# Side-chain substitutions in a nanobody designed against ArsR

The target is the regulatory protein ArsR from Actinomycetes.

Target sequence: MSLRKPTSTPETAQPEHPRHQLAEDLAHPVRFSLTAALAATDETEFAVLRDHLQVSDSVLSRQASALETSGIVRIRKGYIGKRPRTWLSLTKAGRDIWAQHLAALQAIASGS

Starting nanobody, numbered sequentially along the chain: EVQLVESGGGLVQAGGSLRLSCVASGITIGDNAMAWYRQPPGNERDWVATIYKSSTYYADSVKGRFTVSRDNAKNTLYLQMNSLEPEDTATYYCWDEKYRIWGQGTLVTVSS

Backbone model:
């Protein structure tokens, strides 16, 4: 049985439930893991990130592109010699969205 | 010269509205990831809102009251601020992620 009581808390003083601070784009497990890995560094090469996350090229590319569309990830393309290389990083906004997302998860987990 | 210039700040009563503008020169803002931050007196700069292409994100404290948008024909980023509270008092800055530059800031003071 759910333990539910009528609330008497003032509605104007009560903050919204922490889930409202979650970013929907970060709910996907690969996107979450990708964002977490990028938050730990300034910039990470695609192949290094792919191997760390244990995903295929196509999975990483698709999920990174989704986060780029949302403004959370920046994709930089270039060359080392004649070999193409791709680097991934969090945008400044992406780092802030990530921090809010983590704080929300912690609040939810603590029963807020 | 690449420059962002904010305007539209001022003194407003609680419950009021303001529209901030950030005009870019020397660059085309296009679909760049751009954001608004604010710095309350004596505090650190806090994230407010981000726009990238068609996606927008908001800090919990402003969600539902503030709207970020842009007008590419005018090369301008906007922040519509409604239902202002004294806690919104701060200097507001715009940020362009592609060029990693800040504007000079515009002061918003919300009185009771």
């Amino acid at each position: 049985m759910s333990l539910r009581k009528p609330t008497s808390t003032p509605e104007t003083a009560q903050p919204e439930h922490p889930r409202h601070q979650l970013a929907e784009d970060l709910a996907h497990p690969v996107r979450f893991s990708l964002t977490a890995a990028l938050a730990a560094t300034d910039e990470t090469e695609f192949a290094v990130l792919r191997d760390h996350l244990q995903v295929s090229d196509s999975v990483l590319s698709r999920q990174a592109s989704a986060l780029e569309t949302s403004g959370i990830v920046r994709i930089r393309k270039g060359y080392i010699g004649k070999r193409p290389r791709t680097w991934l990083s969090l945008t400044k906004a992406g780092r802030d969205i990530w921090a809010q997302h983590l704080a929300a998860l912690q609040a939810i987990a603590s029963g807020s | 010269e690449v420059q962002l210039v904010e305007s539209g700040g001022g003194l407003v009563q609680a419950g009021g509205s303001l529209r901030l503008s950030c005009v870019a020169s020397g660059i085309t803002i296009g679909d760049n990831a751009m954001a608004w931050y604010r710095q309350p007196p004596g505090n650190e700069r806090d994230w407010v809102a981000t726009i990238y292409k068609s996606s927008t994100y908001y800090a919990d404290s402003v969600k539902g009251r503030f709207t970020v948008s842009r007008d590419n024909a005018k090369n301008t980023l906007y922040l519509q601020m409604n239902s202002l509270e004294p806690e919104d008092t701060a200097t507001y800055y715009c940020w362009d992620e592609k060029y990693r530059i800040w504007g000079q800031g515009t002061l918003v003071t919300v009185s009771s």

All structures and binding effects described here are computed predictions, which only experiments could confirm.

## 1. A59->W

Binder residue A59, in CDR2, makes only marginal contact with Q100 of the target. With tryptophan in its place, the variant is a poorer predicted binder than the starting design and is set aside. No reliable binding pose emerges. The large indole ring may need more room than this position offers.

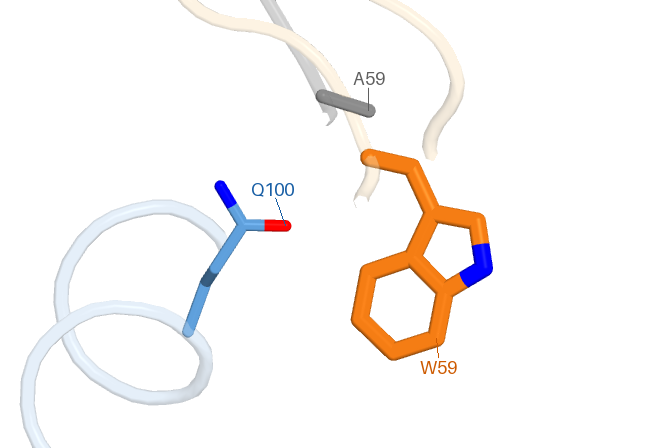
The A59->W substitution beside target Q100, with the old side chain in gray, the new one in orange and target residues in blue. In every panel, a dashed line is a polar contact in that particular model; some don't hold up in repeat predictions, and the text doesn't count them.

## 2. R100->Q

R100, in the binder's CDR3, lies close to another positive charge, R74 on a strand of the target. Neutral glutamine makes a poorer predicted binder, so the arginine stays. The variant has no dependable pose. Removing a like charge might be expected to help, but arginine apparently contributes something that outweighs any repulsion.

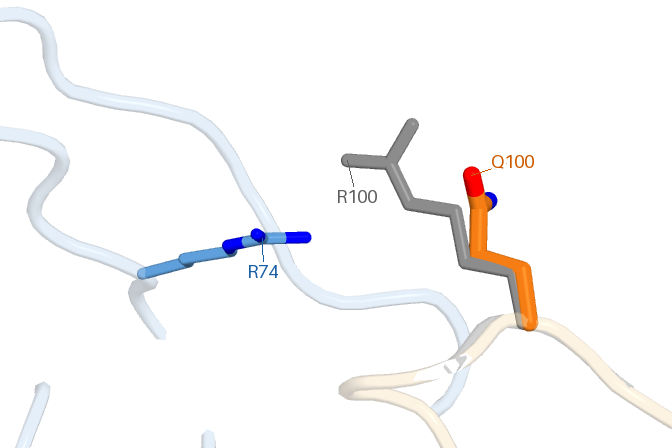
R100->Q near target R74, with the variant superimposed on the earlier design's pose.

## 3. M34->Q

M34 belongs to CDR1 and has no persistent contact with the target. The glutamine variant is a better predicted binder and becomes the best design so far. Q34 also stays clear of the target, but the nanobody's pose shifts. Direct contacts do not explain the gain, which may arise through the positioning of the binder's loops.

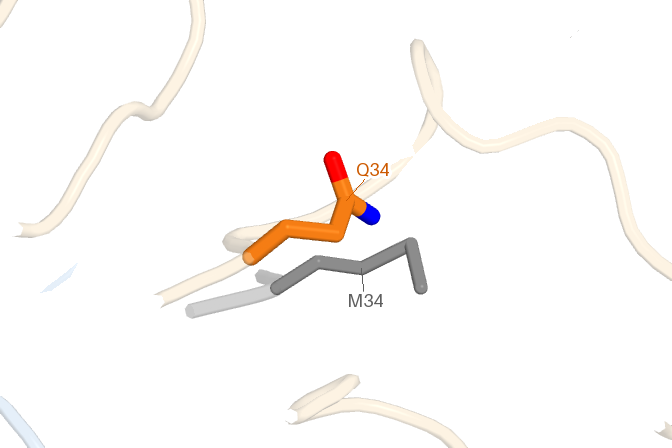
M34->Q, with no target residue near enough to be drawn.

## 4. R100->Y

In the Q34 design, binder R100 still sits near the like-charged target R74. Tyrosine here gives a far poorer predicted binder than the best design so far and is not kept. Although an aromatic ring can stack against arginine, no convincing pose is found. Bulk alone does not seem to replace what R100 provides.

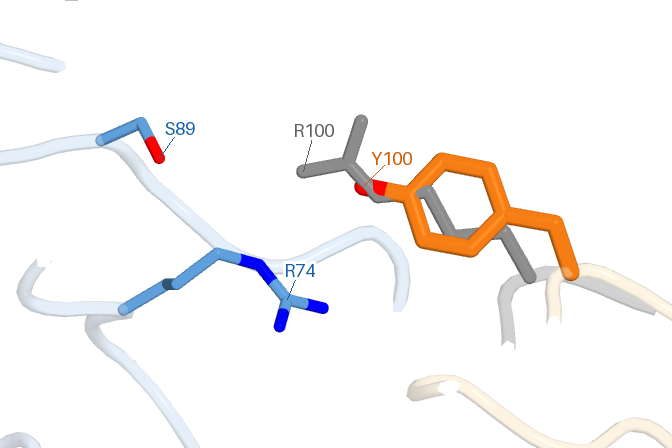
R100->Y with target R74 and S89.

## 5. R100->S

Serine replaces the same CDR3 arginine next to target R74 with a short, uncharged side chain. The result is a far poorer predicted binder, again without a trustworthy pose, and R100 is retained. Since small, medium and large neutral residues all fare worse, arginine's reach or charge probably matters.

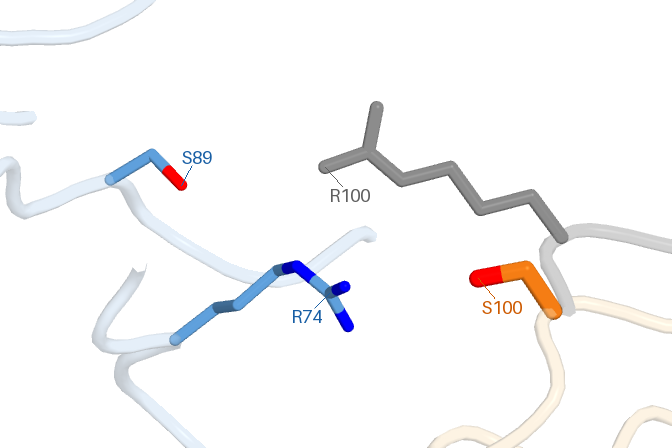
R100->S with target R74 and S89.

## 6. E97->R

Binder E97, in CDR3, rests against target T91 and hydrogen-bonds to the backbone of target K92, while its own backbone bonds to target R74. Reversing its charge produces a far poorer predicted binder, which is discarded. The pose becomes uncertain. Arginine probably cannot take over glutamate's role as a hydrogen-bond acceptor, and it brings positive charge to a patch that already carries R74 and K92.

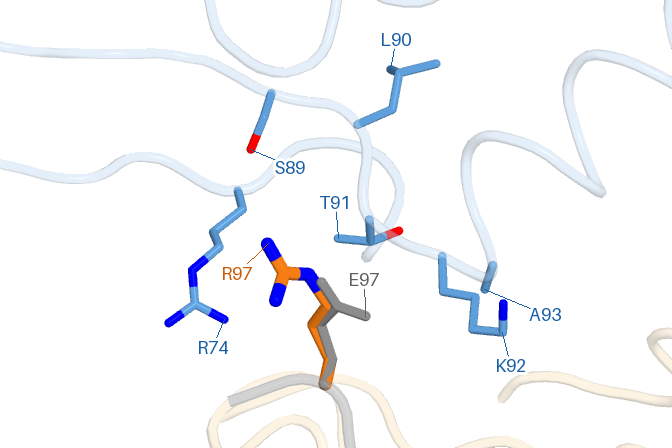
E97->R, overlaid on the earlier design's pose, among target residues including R74, T91, K92 and A93.

## 7. T50->F

T50, in CDR2, lies against A93 on a target helix. Phenylalanine makes the variant a better predicted binder, and it joins Q34 in the best design so far. F50 keeps the contact with A93 and extends to target S70, G71 and I97. Meanwhile, binder Y52 loses its packing against target E68, and binder Y57 its packing against S70. The ring likely fills a space that threonine leaves open, covering enough nonpolar surface to offset these losses.

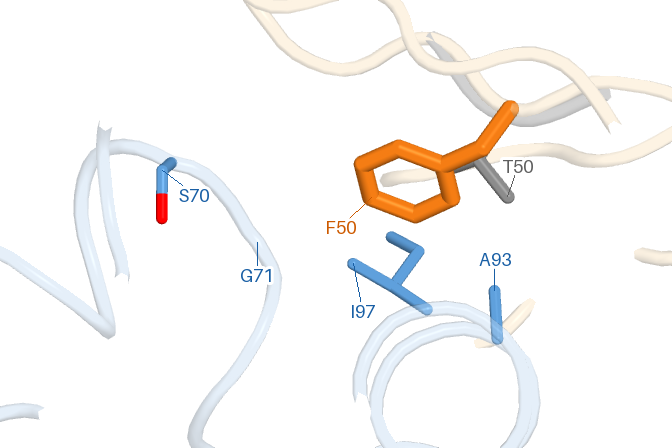
T50->F with target S70, G71, A93 and I97.

## 8. Y57->W

Binder Y57, in CDR2, contacts target A23, D25, I72 and I97, and hydrogen-bonds to both the side chain and the backbone of D25. The tryptophan variant is a far poorer predicted binder than the best design so far and is dropped. It cannot be placed on the target with confidence. Tryptophan is aromatic but wider and lacks a hydroxyl, so it probably cannot reproduce tyrosine's combination of fit and hydrogen bonding.

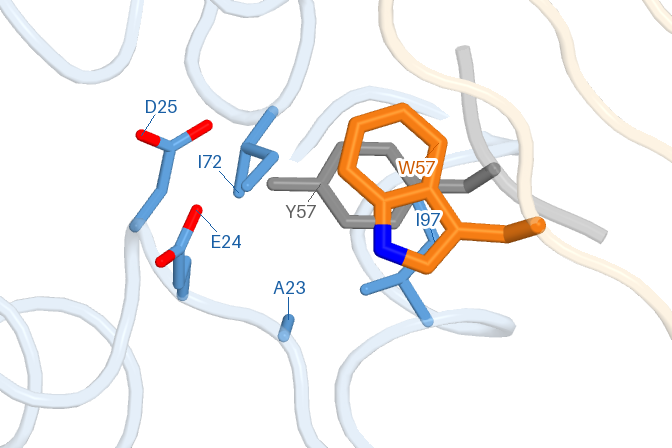
Y57->W with target A23, E24, D25, I72 and I97.

## 9. A59->T

Binder A59 now lightly brushes target Q21 and Q100. Threonine, a modest increase in size, yields a far poorer predicted binder, so alanine remains. T59 only grazes Q100, and elsewhere binder R100 comes to rest against target R74. These small changes do not account for the loss, though a branched side chain might disturb the neighbouring binder D60, which hydrogen-bonds to the target.

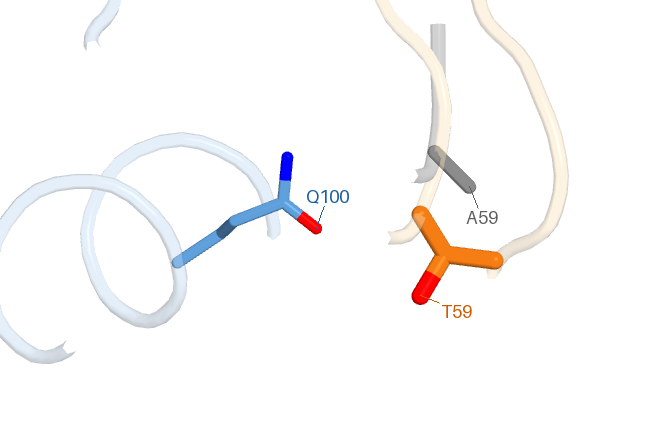
A59->T beside target Q100.

## 10. A59->L

Leucine puts a longer nonpolar side chain in place of binder A59, at the fringe of target Q21 and Q100. This variant is a far poorer predicted binder and is not carried forward. It has no well-defined pose. Tryptophan, threonine and leucine differ in chemistry but are all larger than alanine, which suggests that space is limiting.

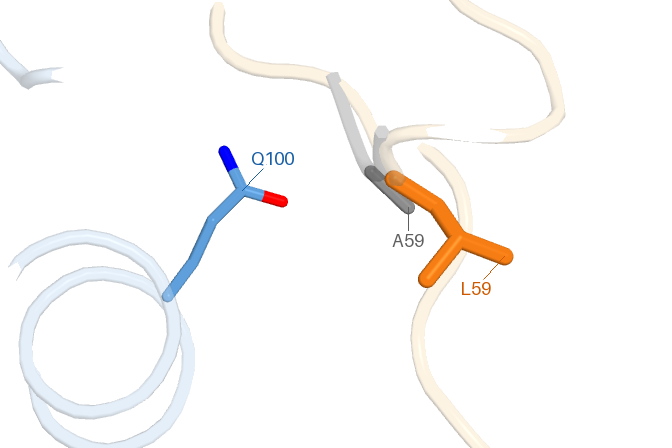
A59->L beside target Q100.

## 11. E97->Y

In the best design so far, binder E97 forms a salt bridge with target R74 and lies against T91 and K92, with its hydrogen bonds to R74 and the K92 backbone intact. With tyrosine, the nanobody is a far poorer predicted binder, and E97 stays. No reliable pose results. Because a neutral ring fares badly as well as arginine, the site seems to favor the compact, hydrogen-bond-accepting carboxylate itself.

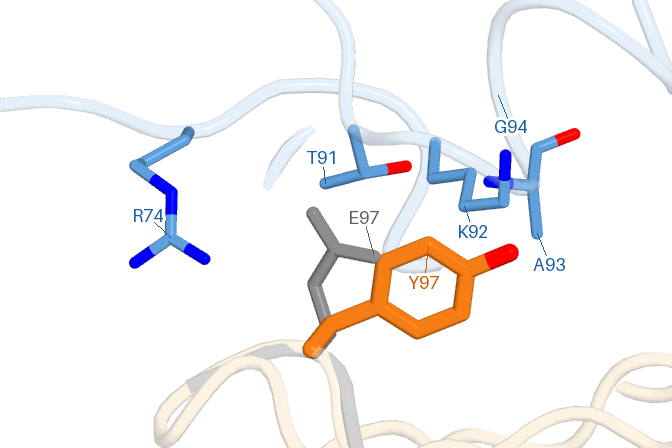
E97->Y, superimposed on the earlier design's pose, with target R74, T91, K92, A93 and G94.

## 12. R100->D

Aspartate places a negative charge where binder R100 faces the positive target R74. The variant is a far poorer predicted binder and is rejected. No dependable pose appears, so there is no evidence of a new salt bridge. Every replacement tried here does worse than arginine, for reasons the contacts leave unclear; its long side chain may support the interface or the shape of CDR3.

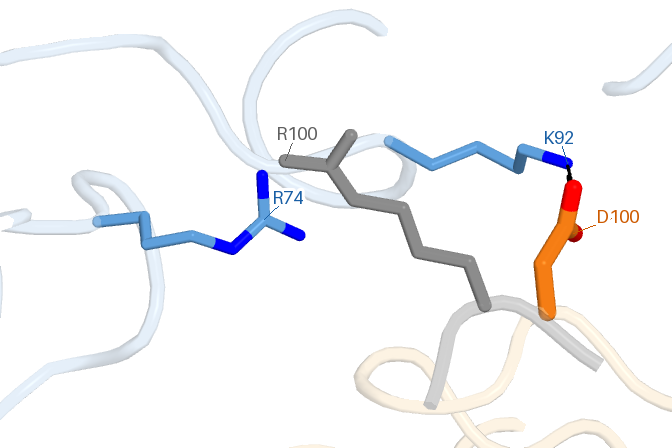
R100->D with target R74 and K92.

## 13. Y52->S

Binder Y52, in CDR2, lies across target T69, S70 and G71, where a helix gives way to a loop. Serine makes a far better predicted binder, which becomes the best design so far and retains Q34 and F50. S52 sits against target S70 and hydrogen-bonds to its backbone. Binder S55 gains a hydrogen bond to target D25, while binder E97 loses its salt bridge to target R74. The smaller residue probably lets CDR2 settle closer to the helix end, where an exposed backbone suits a short polar partner.

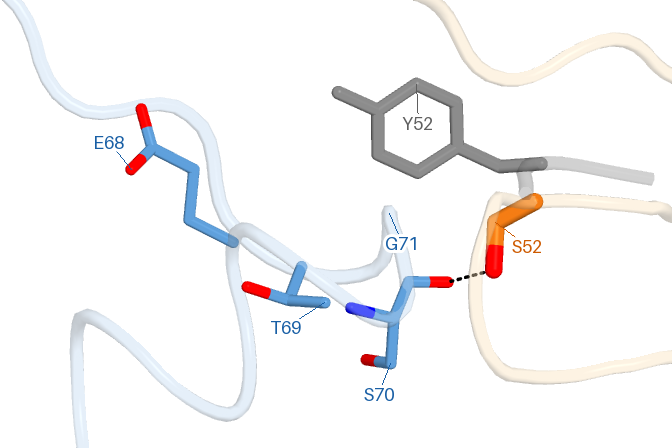
Y52->S with target E68, T69, S70 and G71.

## 14. K98->W

K98, in the binder's CDR3, has only a glancing contact with target R74. The tryptophan variant is a comparable predicted binder, and the best design so far keeps its lysine. W98 is just as peripheral to R74. Tolerance of such a change in size and charge suggests that this side chain contributes little to the interface.

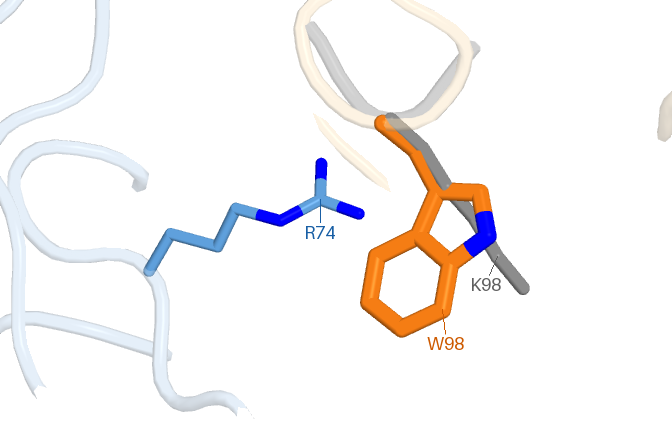
K98->W near target R74.

## 15. Y57->L

In the S52 design, binder Y57 rests on target A23, D25 and I97 and still hydrogen-bonds to the side chain and backbone of D25. Leucine gives a far poorer predicted binder and is not adopted. L57 preserves the packing against A23 and I97 but loses its hold on D25, and binder E97 gains a contact with target A93. Nonpolar packing alone therefore appears insufficient at position 57.

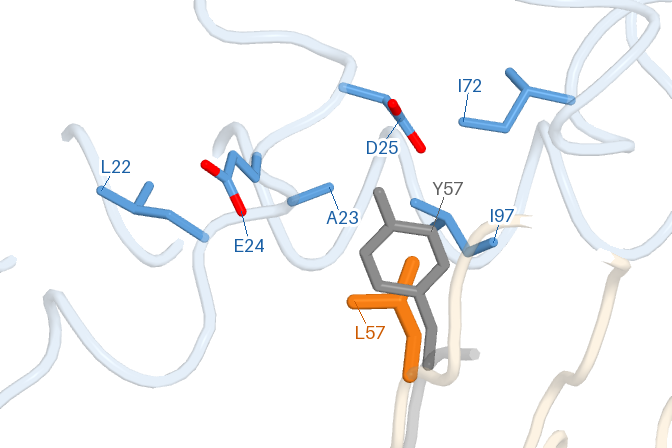
Y57->L among target residues including A23, D25, I72 and I97.

## 16. Y58->N

Binder Y58, in CDR2, hydrogen-bonds to target Q100 through its backbone. As a predicted binder, the asparagine variant is about equal to the best design so far, which remains unchanged. N58 makes the same bond. The interaction belongs to the main chain, which likely explains why the ring is dispensable.

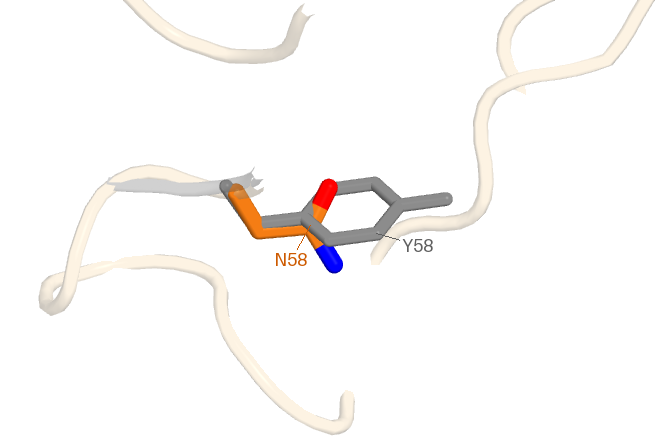
Y58->N, with no target residue close enough to be shown.

## 17. Y57->R

Arginine replaces binder Y57, which packs against target A23 and I97 and hydrogen-bonds to the acidic D25. The outcome is a far poorer predicted binder, so tyrosine is kept. R57 retains the A23 and I97 contacts and forms a salt bridge with D25, but the bond to the D25 backbone disappears, as does the bond from binder S55 to D25. Together with the tryptophan and leucine variants, this suggests that the site depends on a hydroxyl held in place by tyrosine's ring, for which charge pairing does not compensate.

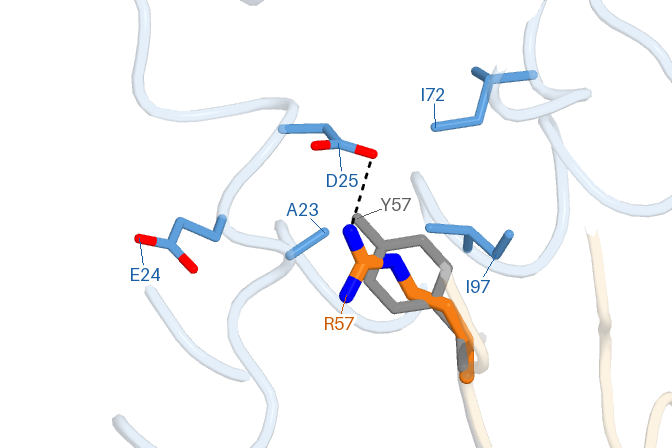
Y57->R with target A23, E24, D25, I72 and I97.

## 18. S55->A

Binder S55, in CDR2, hydrogen-bonds to target D25, and alanine removes its hydroxyl. The variant is neither a clearly better nor a clearly poorer predicted binder, and S55 is retained. A55 makes only faint contact with target D25 and S70. The serine's bond thus seems to add little, and is unlikely to be the main reason for the gain from Y52->S or the loss from Y57->R.

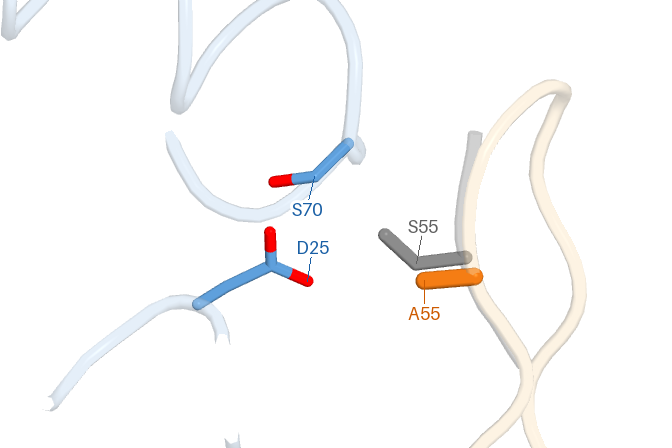
S55->A with target D25 and S70.

## The best design and what the target favors

The best design overall is variant 13, M34->Q + T50->F + Y52->S. It is a far better predicted binder than the starting nanobody, and its interface is modelled with confidence.

Final sequence: EVQLVESGGGLVQAGGSLRLSCVASGITIGDNAQAWYRQPPGNERDWVAFISKSSTYYADSVKGRFTVSRDNAKNTLYLQMNSLEPEDTATYYCWDEKYRIWGQGTLVTVSS

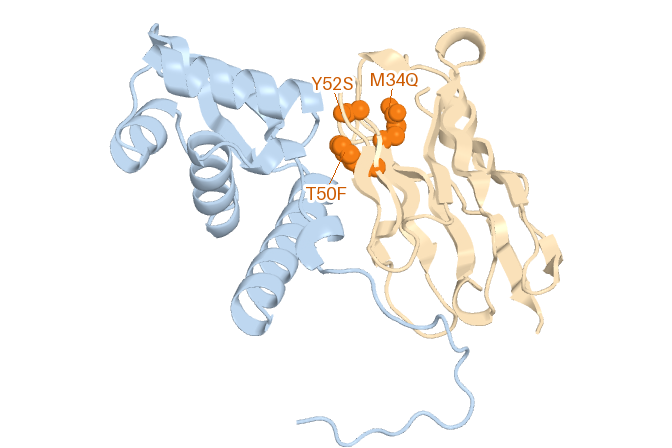
The final complex, with the target in pale blue, the binder in pale orange and the side chains that differ from the start as orange spheres.

Much of the modelled interface runs along the target helix bearing K92, A93, D96, I97 and Q100. Binder Y37, W95 and W102 pack against K92, Y37 hydrogen-bonds to D96, and W47 covers D96 and I97. Nearby, binder D60 bonds to target Q21 and Q100, binder K63 to the backbone of target H20, and binder S54 to that of target T69. These binder positions were not varied, so their individual importance is untested.

In CDR2, the predictions favor phenylalanine at 50 to cover the target's S70, G71, A93 and I97, a small polar serine at 52 to meet the S70 backbone, and tyrosine at 57 to combine packing with hydrogen bonds to D25. In CDR3 they favor glutamate at 97, against the backbone of target K92 and A93, and arginine at 100, which packs against target R74 despite their shared charge. Glutamine at 34 is preferred to methionine, apparently indirectly, while binder positions 55, 58 and 98 each tolerate the substitution tried.

The predictions argue against enlarging binder A59, keeping the bulky tyrosine at 52, or replacing Y57, E97 or R100, even where a simple pairing of charges makes the exchange look attractive.